Side-chain swaps in a nanobody against 14-3-3 protein epsilon

The target was 14-3-3 protein epsilon: MTEREDNVYKAKLAEQAERYDEMVEAMKAVAGMDVELTVEERNLLSVAYKNVIGARRASWRIISSIEQKEENKGGEEKLEMIRNYRIAVENELKDICSDILGLLDKHLIPTASSGE

The starting nanobody, numbered sequentially like the target, was: QVQLVESGGGLVQPGGSLRLSCAASGFDSPDYELAIMGWFRQAPGQGLEAVAAILVDVGVPYYADSVKGRFTISRDNSKNTLYLQMNSLRAEDTAVYYCAAVLMSTDPDPTMRYYWGQGTLVTVSS

Backbone model:
Amino acid sequence: MTEREDNVYKAKLAEQAERYDEMVEAMKAVAGMDVELTVEERNLLSVAYKNVIGARRASWRIISSIEQKEENKGGEEKLEMIRNYRIAVENELKDICSDILGLLDKHLIPTASSGE
Amino acid sequence: QVQLVESGGGLVQPGGSLRLSCAASGFDSPDYELAIMGWFRQAPGQGLEAVAAILVDVGVPYYADSVKGRFTISRDNSKNTLYLQMNSLRAEDTAVYYCAAVLMSTDPDPTMRYYWGQGTLVTVSS
Repeated sequence: MTEREDNVYKAKLAEQAERYDEMVEAMKAVAGMDVELTVEERNLLSVAYKNVIGARRASWRIISSIEQKEENKGGEEKLEMIRNYRIAVENELKDICSDILGLLDKHLIPTASSGE
Repeated sequence: QVQLVESGGGLVQPGGSLRLSCAASGFDSPDYELAIMGWFRQAPGQGLEAVAAILVDVGVPYYADSVKGRFTISRDNSKNTLYLQMNSLRAEDTAVYYCAAVLMSTDPDPTMRYYWGQGTLVTVSS
């Protein structure tokens, strides 16, 4: 089994175990190789990133709702902690965004209409 | 069908400013949601470089280190228009700038789709 095949299998295991951060790491290793991704590999990569970005978006919405409620109560001390936590989640989203953009310029450039 | 049309490129002196626009349409499919919009650039003889992007529903911007503090990305949700304000331009900013969109499927078998505009040329030269 090649390193590429090992990472694809790791990504499939991580998906079944709902460990999507590990799924991303496995598929990033595959995407870092010098060859074009197969349809299966592109799908696994998409699943991985959709799940990690989706989880952080959900967290962001929850924290934003908590922030709004606390603003209505005027709880200034708690607001600092809530805002710092929202910013931390936003920073995780920025990192995920950076990863996706890096994949676009490496593997997905060629056609002006759509990328698979 | 998704279409991205860039405008606002041109010739500008070092230290100058330009504002790029990307008019986007065709995102009404229930099978896909728009997740990311961004700007890439390609200098002559170079590969594509990610410049800036925004997560659509959260509004969080990302910037490459080379443009941080000089460029500002923004989006007008009501017009489906993405902007890139470029200040303090340098000769190394000369490139064709492309608008890009990343859509994610809404079904259980998720895929990502990527769309690109035709590009707008920015030349920074004396």

Every effect reported here rested on a model's assessment of a predicted interface, so structures and outcomes alike were computed rather than measured.

1. The binder received isoleucine in place of Met104, which touched target Lys50 and Ile53, and phenylalanine in place of Tyr114, which touched target Leu104, Leu108 and Gly115. Following these swaps, the complex was predicted to be about equally stable, and the starting design was kept. Ile104 only grazed the target, while Phe114 met target Ile100, Leu104 and Ile109, so losses and gains may have balanced.

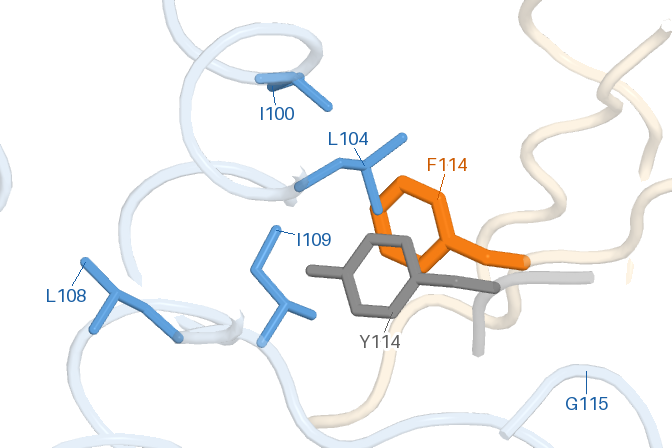
Phenylalanine (orange) in place of binder Tyr114 (gray), with target Ile100, Leu104, Leu108 and Ile109 (blue). In every panel, a dashed line is a polar contact in that particular model; the text follows the consensus of the predictions, so the two can differ.

2. Serine went in place of Leu55, phenylalanine in place of Val58 and asparagine in place of Tyr114. The old side chains had covered target Ile53, Trp60, Leu93, Leu104 and Leu108. The complex was expected to form less readily than with the starting design. Phe58 kept its neighbors, but Ser55 hardly reached the target and Asn114 lost target Leu108, suggesting that small polar groups covered this hydrophobic surface poorly.

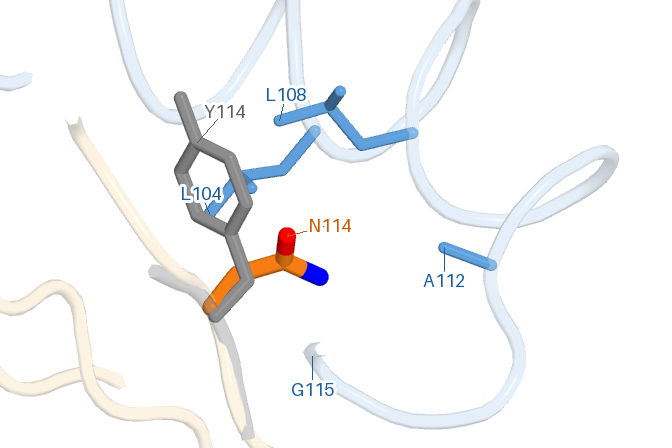
Asparagine in place of Tyr114, with target Leu104, Leu108 and Gly115.

3. This design had serine in place of Asp57, leucine in place of Val58 and alanine in place of Ser105. On the target, the old residues had respectively formed salt bridges with Arg57 and Arg61, touched Trp60 and Leu93, and hydrogen-bonded to Lys50. The variant was predicted to perform worse than the starting design. Ala105 kept the backbone bond, Ser57 held only a hydrogen bond to target Arg57, and Leu58 lost target Leu93. Poorer packing may have contributed.

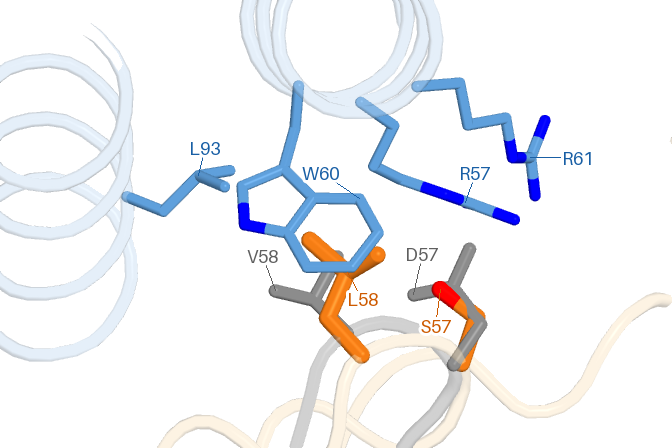
Leucine in place of Val58 and serine in place of Asp57, with target Arg57, Trp60, Arg61 and Leu93.

4. Asparagine went in place of Leu34, which had no steady contact; isoleucine in place of Val60, which touched target Glu90 and Lys94; and glycine in place of Thr111, which grazed target Asn43 and Ser46. The binder was predicted to bind more tightly and became the best design so far. Asn34 hydrogen-bonded to target Arg57, and the larger Ile60 added target Trp60 and Leu93. Either could have helped, as could glycine's flexibility.

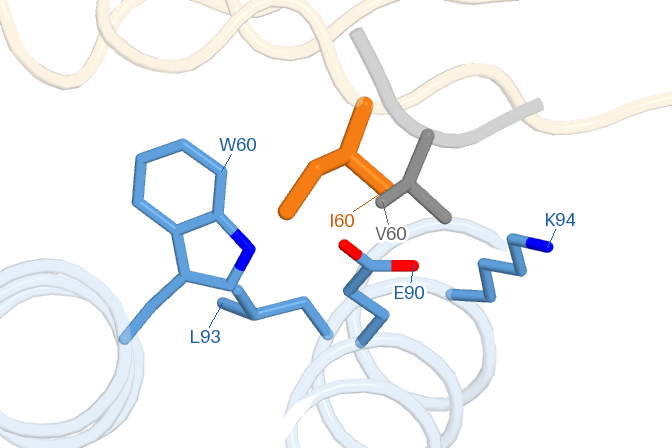
Isoleucine in place of Val60, with target Trp60, Glu90, Leu93 and Lys94.

5. The binder took leucine in place of Asp57, the partner of target Arg57 and Arg61; isoleucine in place of Thr106, which touched target Val47; and glutamine in place of Gly111, near target Asn43. The modelled complex was far less stable than that of design 4. The binder shifted, the salt bridges vanished and Ile60 left target Trp60. A hydrophobic residue beside the arginines, or added bulk at binder position 111, may have been responsible.

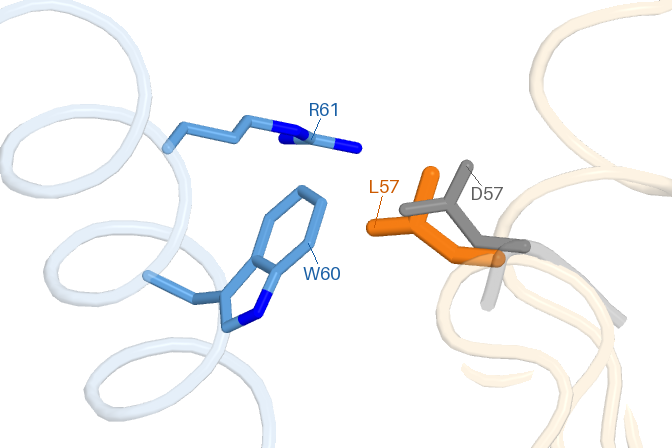
Leucine in place of Asp57, with the old binder laid onto the new pose beside target Trp60 and Arg61.

6. Tryptophan went in place of Asp31, which paired with target Lys50, and histidine in place of Pro110, which rested on target Asn43. The complex was expected to form about as readily, so design 4 was kept. Trp31 made no steady contact and His110 only brushed target Asn43. The old contacts were perhaps dispensable, or offset by new packing elsewhere on target Leu104 and Leu108.

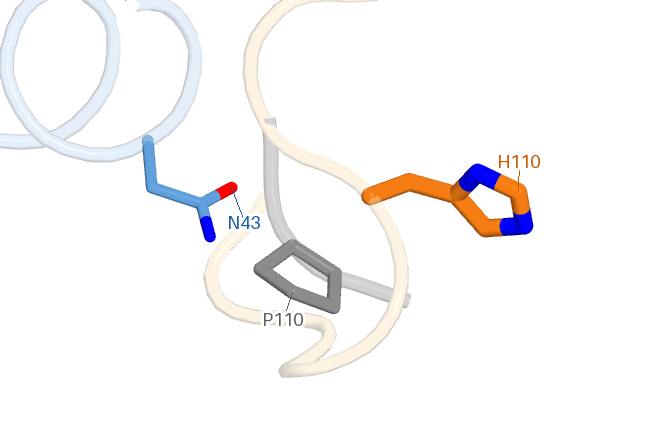
Histidine in place of Pro110, with target Asn43.

7. This design had glycine in place of Ser105, which made a backbone hydrogen bond to target Ser46, and aspartate in place of Pro108, which had no steady contact. It was predicted to perform better than design 4 and became the best design so far. Gly105 bonded to both target Ser46 and Lys50, while Asp108 stayed free. Either swap may have let the CDR3 loop settle more comfortably.

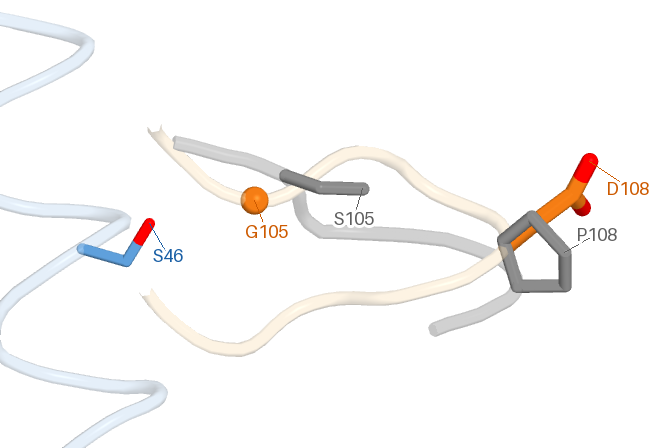
Glycine in place of Ser105 and aspartate in place of Pro108, with target Ser46.

8. Aspartate went in place of Asn34, which hydrogen-bonded to target Arg57, and glutamine in place of Pro110, which touched target Asn43. In the model, the binder appeared to bind about as tightly, and design 7 was kept. Asp34 formed salt bridges with target Lys50 and Arg57, but Gln110 lost contact and binder Gly105 and Gly111 gave up backbone bonds, possibly cancelling the gain.

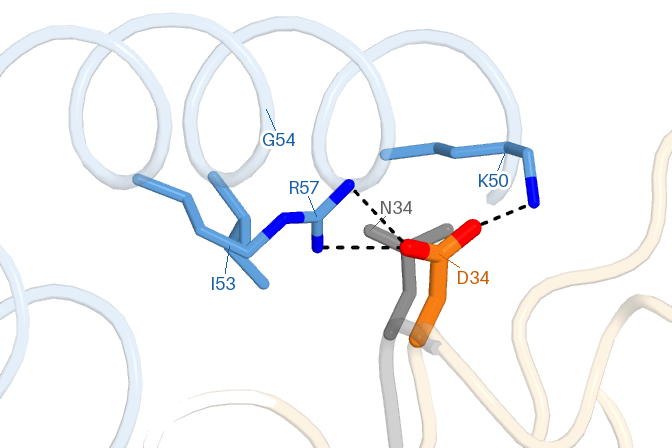
Aspartate in place of Asn34, with target Lys50 and Arg57.

9. The swaps were proline in place of Tyr62, which lay against target Ser98 and Leu101; lysine in place of Arg113, which touched target Gly115; and phenylalanine in place of Tyr114, which touched target Leu104. The predicted complex was far less stable than that of design 7. Phe114 kept its contact, Lys113 had none, and Pro62 reached only target Cys97. Losing the ring of Tyr62 probably mattered, and proline may also have distorted the backbone.

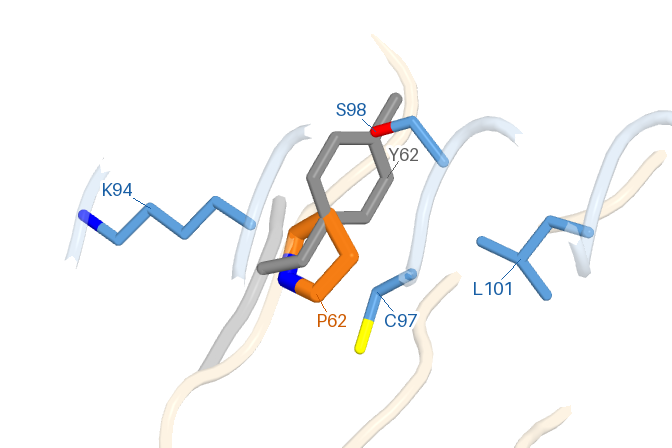
Proline in place of Tyr62, with target Cys97, Ser98 and Leu101.

10. Glycine went in place of Val58, which touched target Arg57 and Trp60, and phenylalanine in place of Tyr62, which touched target Ser98 and Leu101. The complex was expected to form less readily than with design 7. Gly58 scarcely reached target Trp60, and Phe62 lay instead against target Leu93, Lys94 and Cys97. Either the missing valine side chain or the missing hydroxyl could explain the decline.

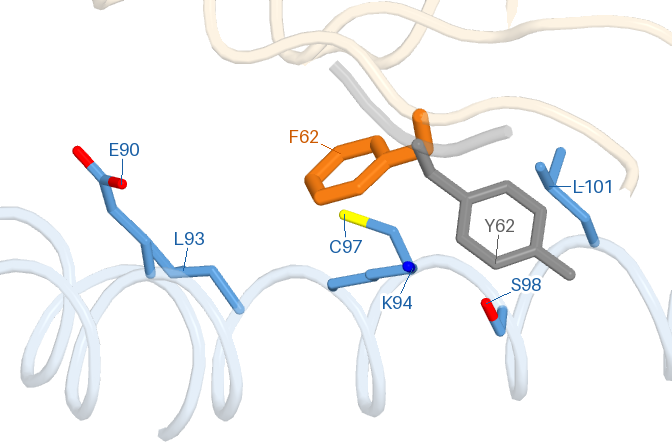
Phenylalanine in place of Tyr62, with target Leu93, Lys94, Cys97, Ser98 and Leu101.

11. The binder took glycine in place of Asp107, which had no steady contact, and threonine in place of Gly111, whose backbone bonded to target Asn43. It was predicted to perform worse than design 7. Gly107 grazed target Lys50, Thr111 met target Glu116, and the bonds from binder positions 111 and 105 to target Asn43 and Ser46 disappeared. A branched residue may have disfavored the loop shape that glycine allowed.

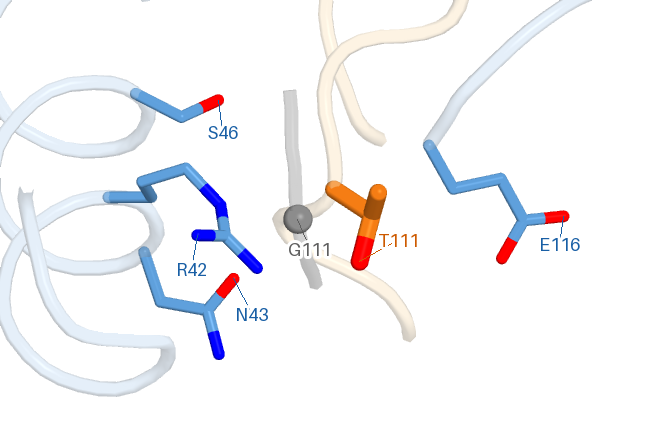
Threonine in place of Gly111, with target Asn43, Ser46 and Glu116.

12. Glutamate went in place of Asp57, which paired with target Arg57 and Arg61, and alanine in place of Pro61, which grazed target Lys94. The binder was predicted to bind about as tightly, so design 7 stayed. Glu57 kept both salt bridges and Ala61 remained peripheral, consistent with little change in the interface chemistry.

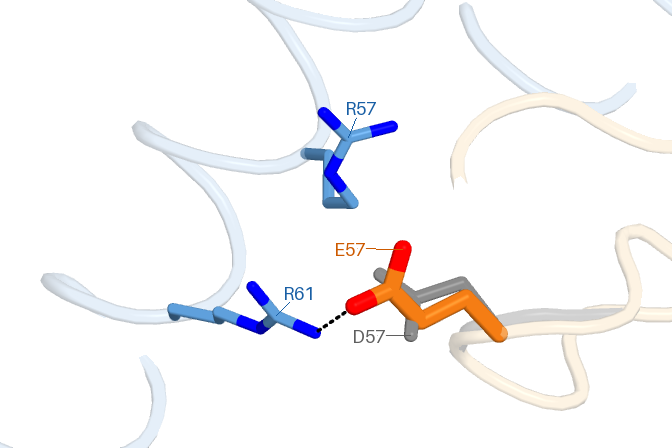
Glutamate in place of Asp57, with target Arg57 and Arg61.

13. This design had arginine in place of Glu33, which made a backbone bond to target Arg57, and isoleucine in place of Leu55, which touched target Leu93 and Cys97. The computed complex was less stable than that of design 7. Ile55 kept both contacts, whereas Arg33 had no steady partner, plausibly because the target's arginines repelled it.

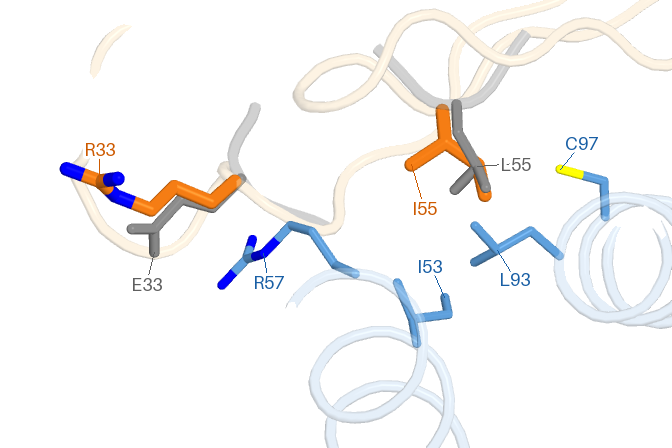
Isoleucine in place of Leu55 and arginine in place of Glu33, with target Arg57, Leu93 and Cys97.

14. Glutamate went in place of Asp57, the partner of target Arg57 and Arg61, and isoleucine in place of Met104, which touched target Tyr49 and Lys50. The complex was expected to form less readily than with design 7. Both new residues kept those partners and Ile104 bonded to target Ser46, but binder Gly105 lost its backbone bonds. Isoleucine, tolerated in design 1, may have suited the altered loop less well.

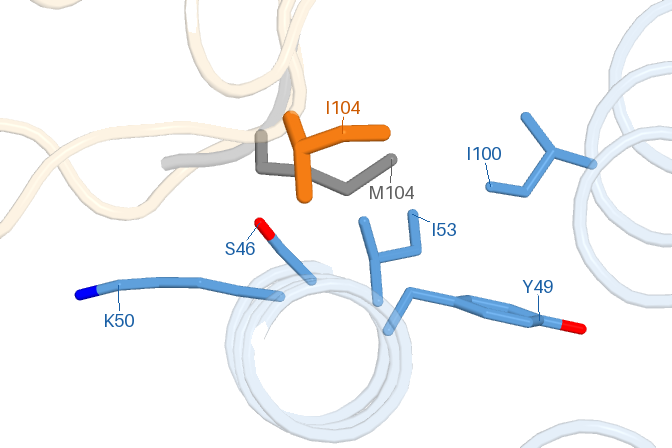
Isoleucine in place of Met104, with target Ser46, Tyr49 and Lys50.

15. The swaps were aspartate in place of Tyr62, which touched target Ser98 and Leu101, and glutamine in place of Met112, which lay against target Leu45, Ser46 and Tyr49. The variant was predicted to perform far worse than design 7. Asp62 touched only target Lys94, and Gln112 only target Ser46. Lost hydrophobic packing at one or both sites was the likely cause.

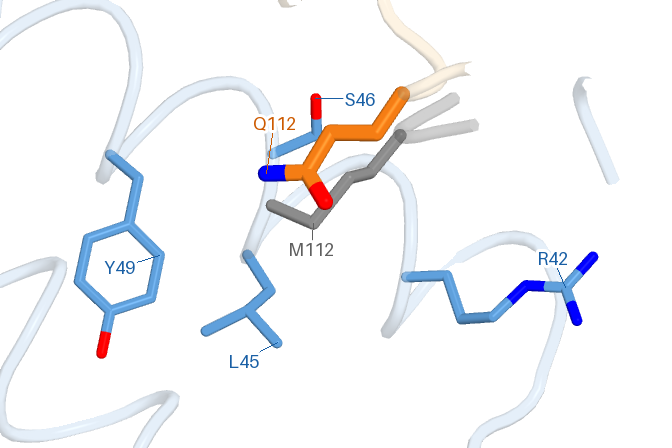
Glutamine in place of Met112, with target Leu45, Ser46 and Tyr49.

16. Serine went in place of Asp57, which paired with target Arg57 and Arg61, and alanine in place of Pro61, which grazed target Lys94. The binder was predicted to bind more tightly than design 7 and became the best design so far. Ser57 only brushed the arginines, while binder Glu33 formed salt bridges with both. Design 12 differed only in having Glu57, so serine was preferred here, perhaps because it left the arginines to Glu33. Different accompanying residues may explain why design 3, also with Ser57, had declined.

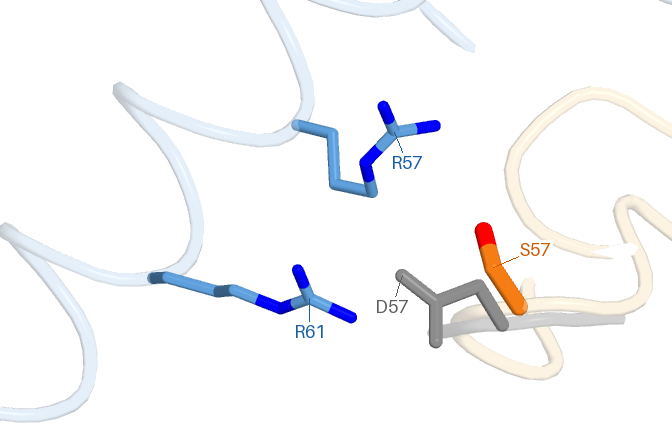
Serine in place of Asp57, with target Arg57 and Arg61.

17. The binder took aspartate in place of Ser57 and proline in place of Ala61, both sites of light contact, and leucine in place of Met104, which touched target Tyr49 and Lys50. The predicted complex was far less stable than that of design 16. Asp57 took the salt bridges back from binder Glu33, and Leu104 added target Ile53. This amounted to design 7 with Leu104, so the large drop suggested a cost from leucine, which its contacts did not explain.

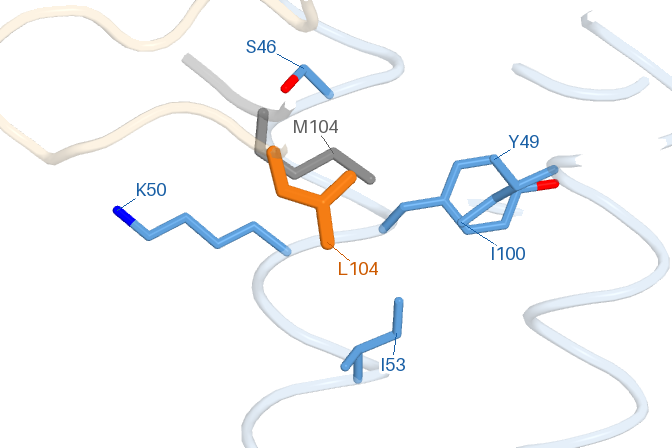
Leucine in place of Met104, with target Tyr49, Lys50 and Ile53.

18. Glutamate went in place of Asn34, which met target Lys50 and Arg57; glutamine in place of Tyr62, which met target Ser98 and Leu101; and asparagine in place of Met112, which met target Arg42, Leu45, Ser46 and Tyr49. The complex was expected to form far less readily than with design 16. The new residues made polar bonds to target Arg57, Ser98 and Ser46, which apparently could not replace the lost hydrophobic packing.

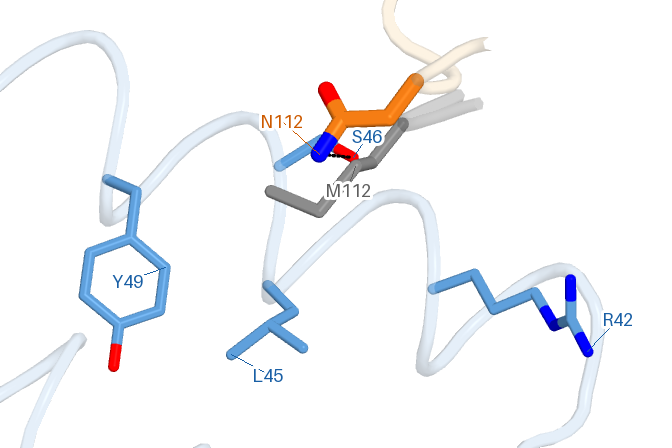
Asparagine in place of Met112, with target Arg42, Leu45, Ser46 and Tyr49.

Design 16, carrying its own swaps and those of designs 4 and 7, was the best overall and was predicted to bind far better than the start: QVQLVESGGGLVQPGGSLRLSCAASGFDSPDYENAIMGWFRQAPGQGLEAVAAILVSVGIAYYADSVKGRFTISRDNSKNTLYLQMNSLRAEDTAVYYCAAVLMGTDDDPGMRYYWGQGTLVTVSS

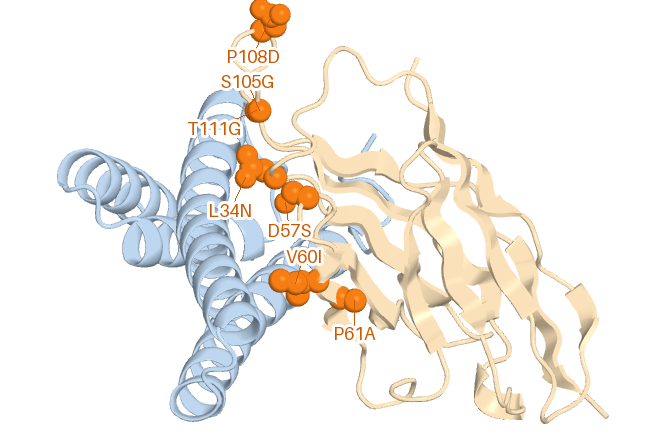
The final complex, with the target pale blue, the binder pale orange and side chains that differ from the start as orange spheres.

The predictions favored broad hydrophobic coverage of this target. Binder Leu55, Val58 and Ile60 covered the patch around target Trp60 and Leu93, while binder Ile36, Phe40, Tyr62, Val102 and Tyr114 lined the target helix from Cys97 to Leu104. In CDR3, the favored arrangement had flexible methionines at 104 and 112 against target Tyr49, and glycines at 105 and 111 making backbone hydrogen bonds. Opposite target Arg57 and Arg61, it had acidic Glu33, polar Asn34 and small Ser57, and extra salt bridges did not reliably help.

Although most swaps were tested in groups, the predictions argued against positive charge at binder position 33, leucine at 57 or 104, larger residues at 111, removal of the side chain at 58, and replacement of Tyr62 or Met112 with smaller polar residues.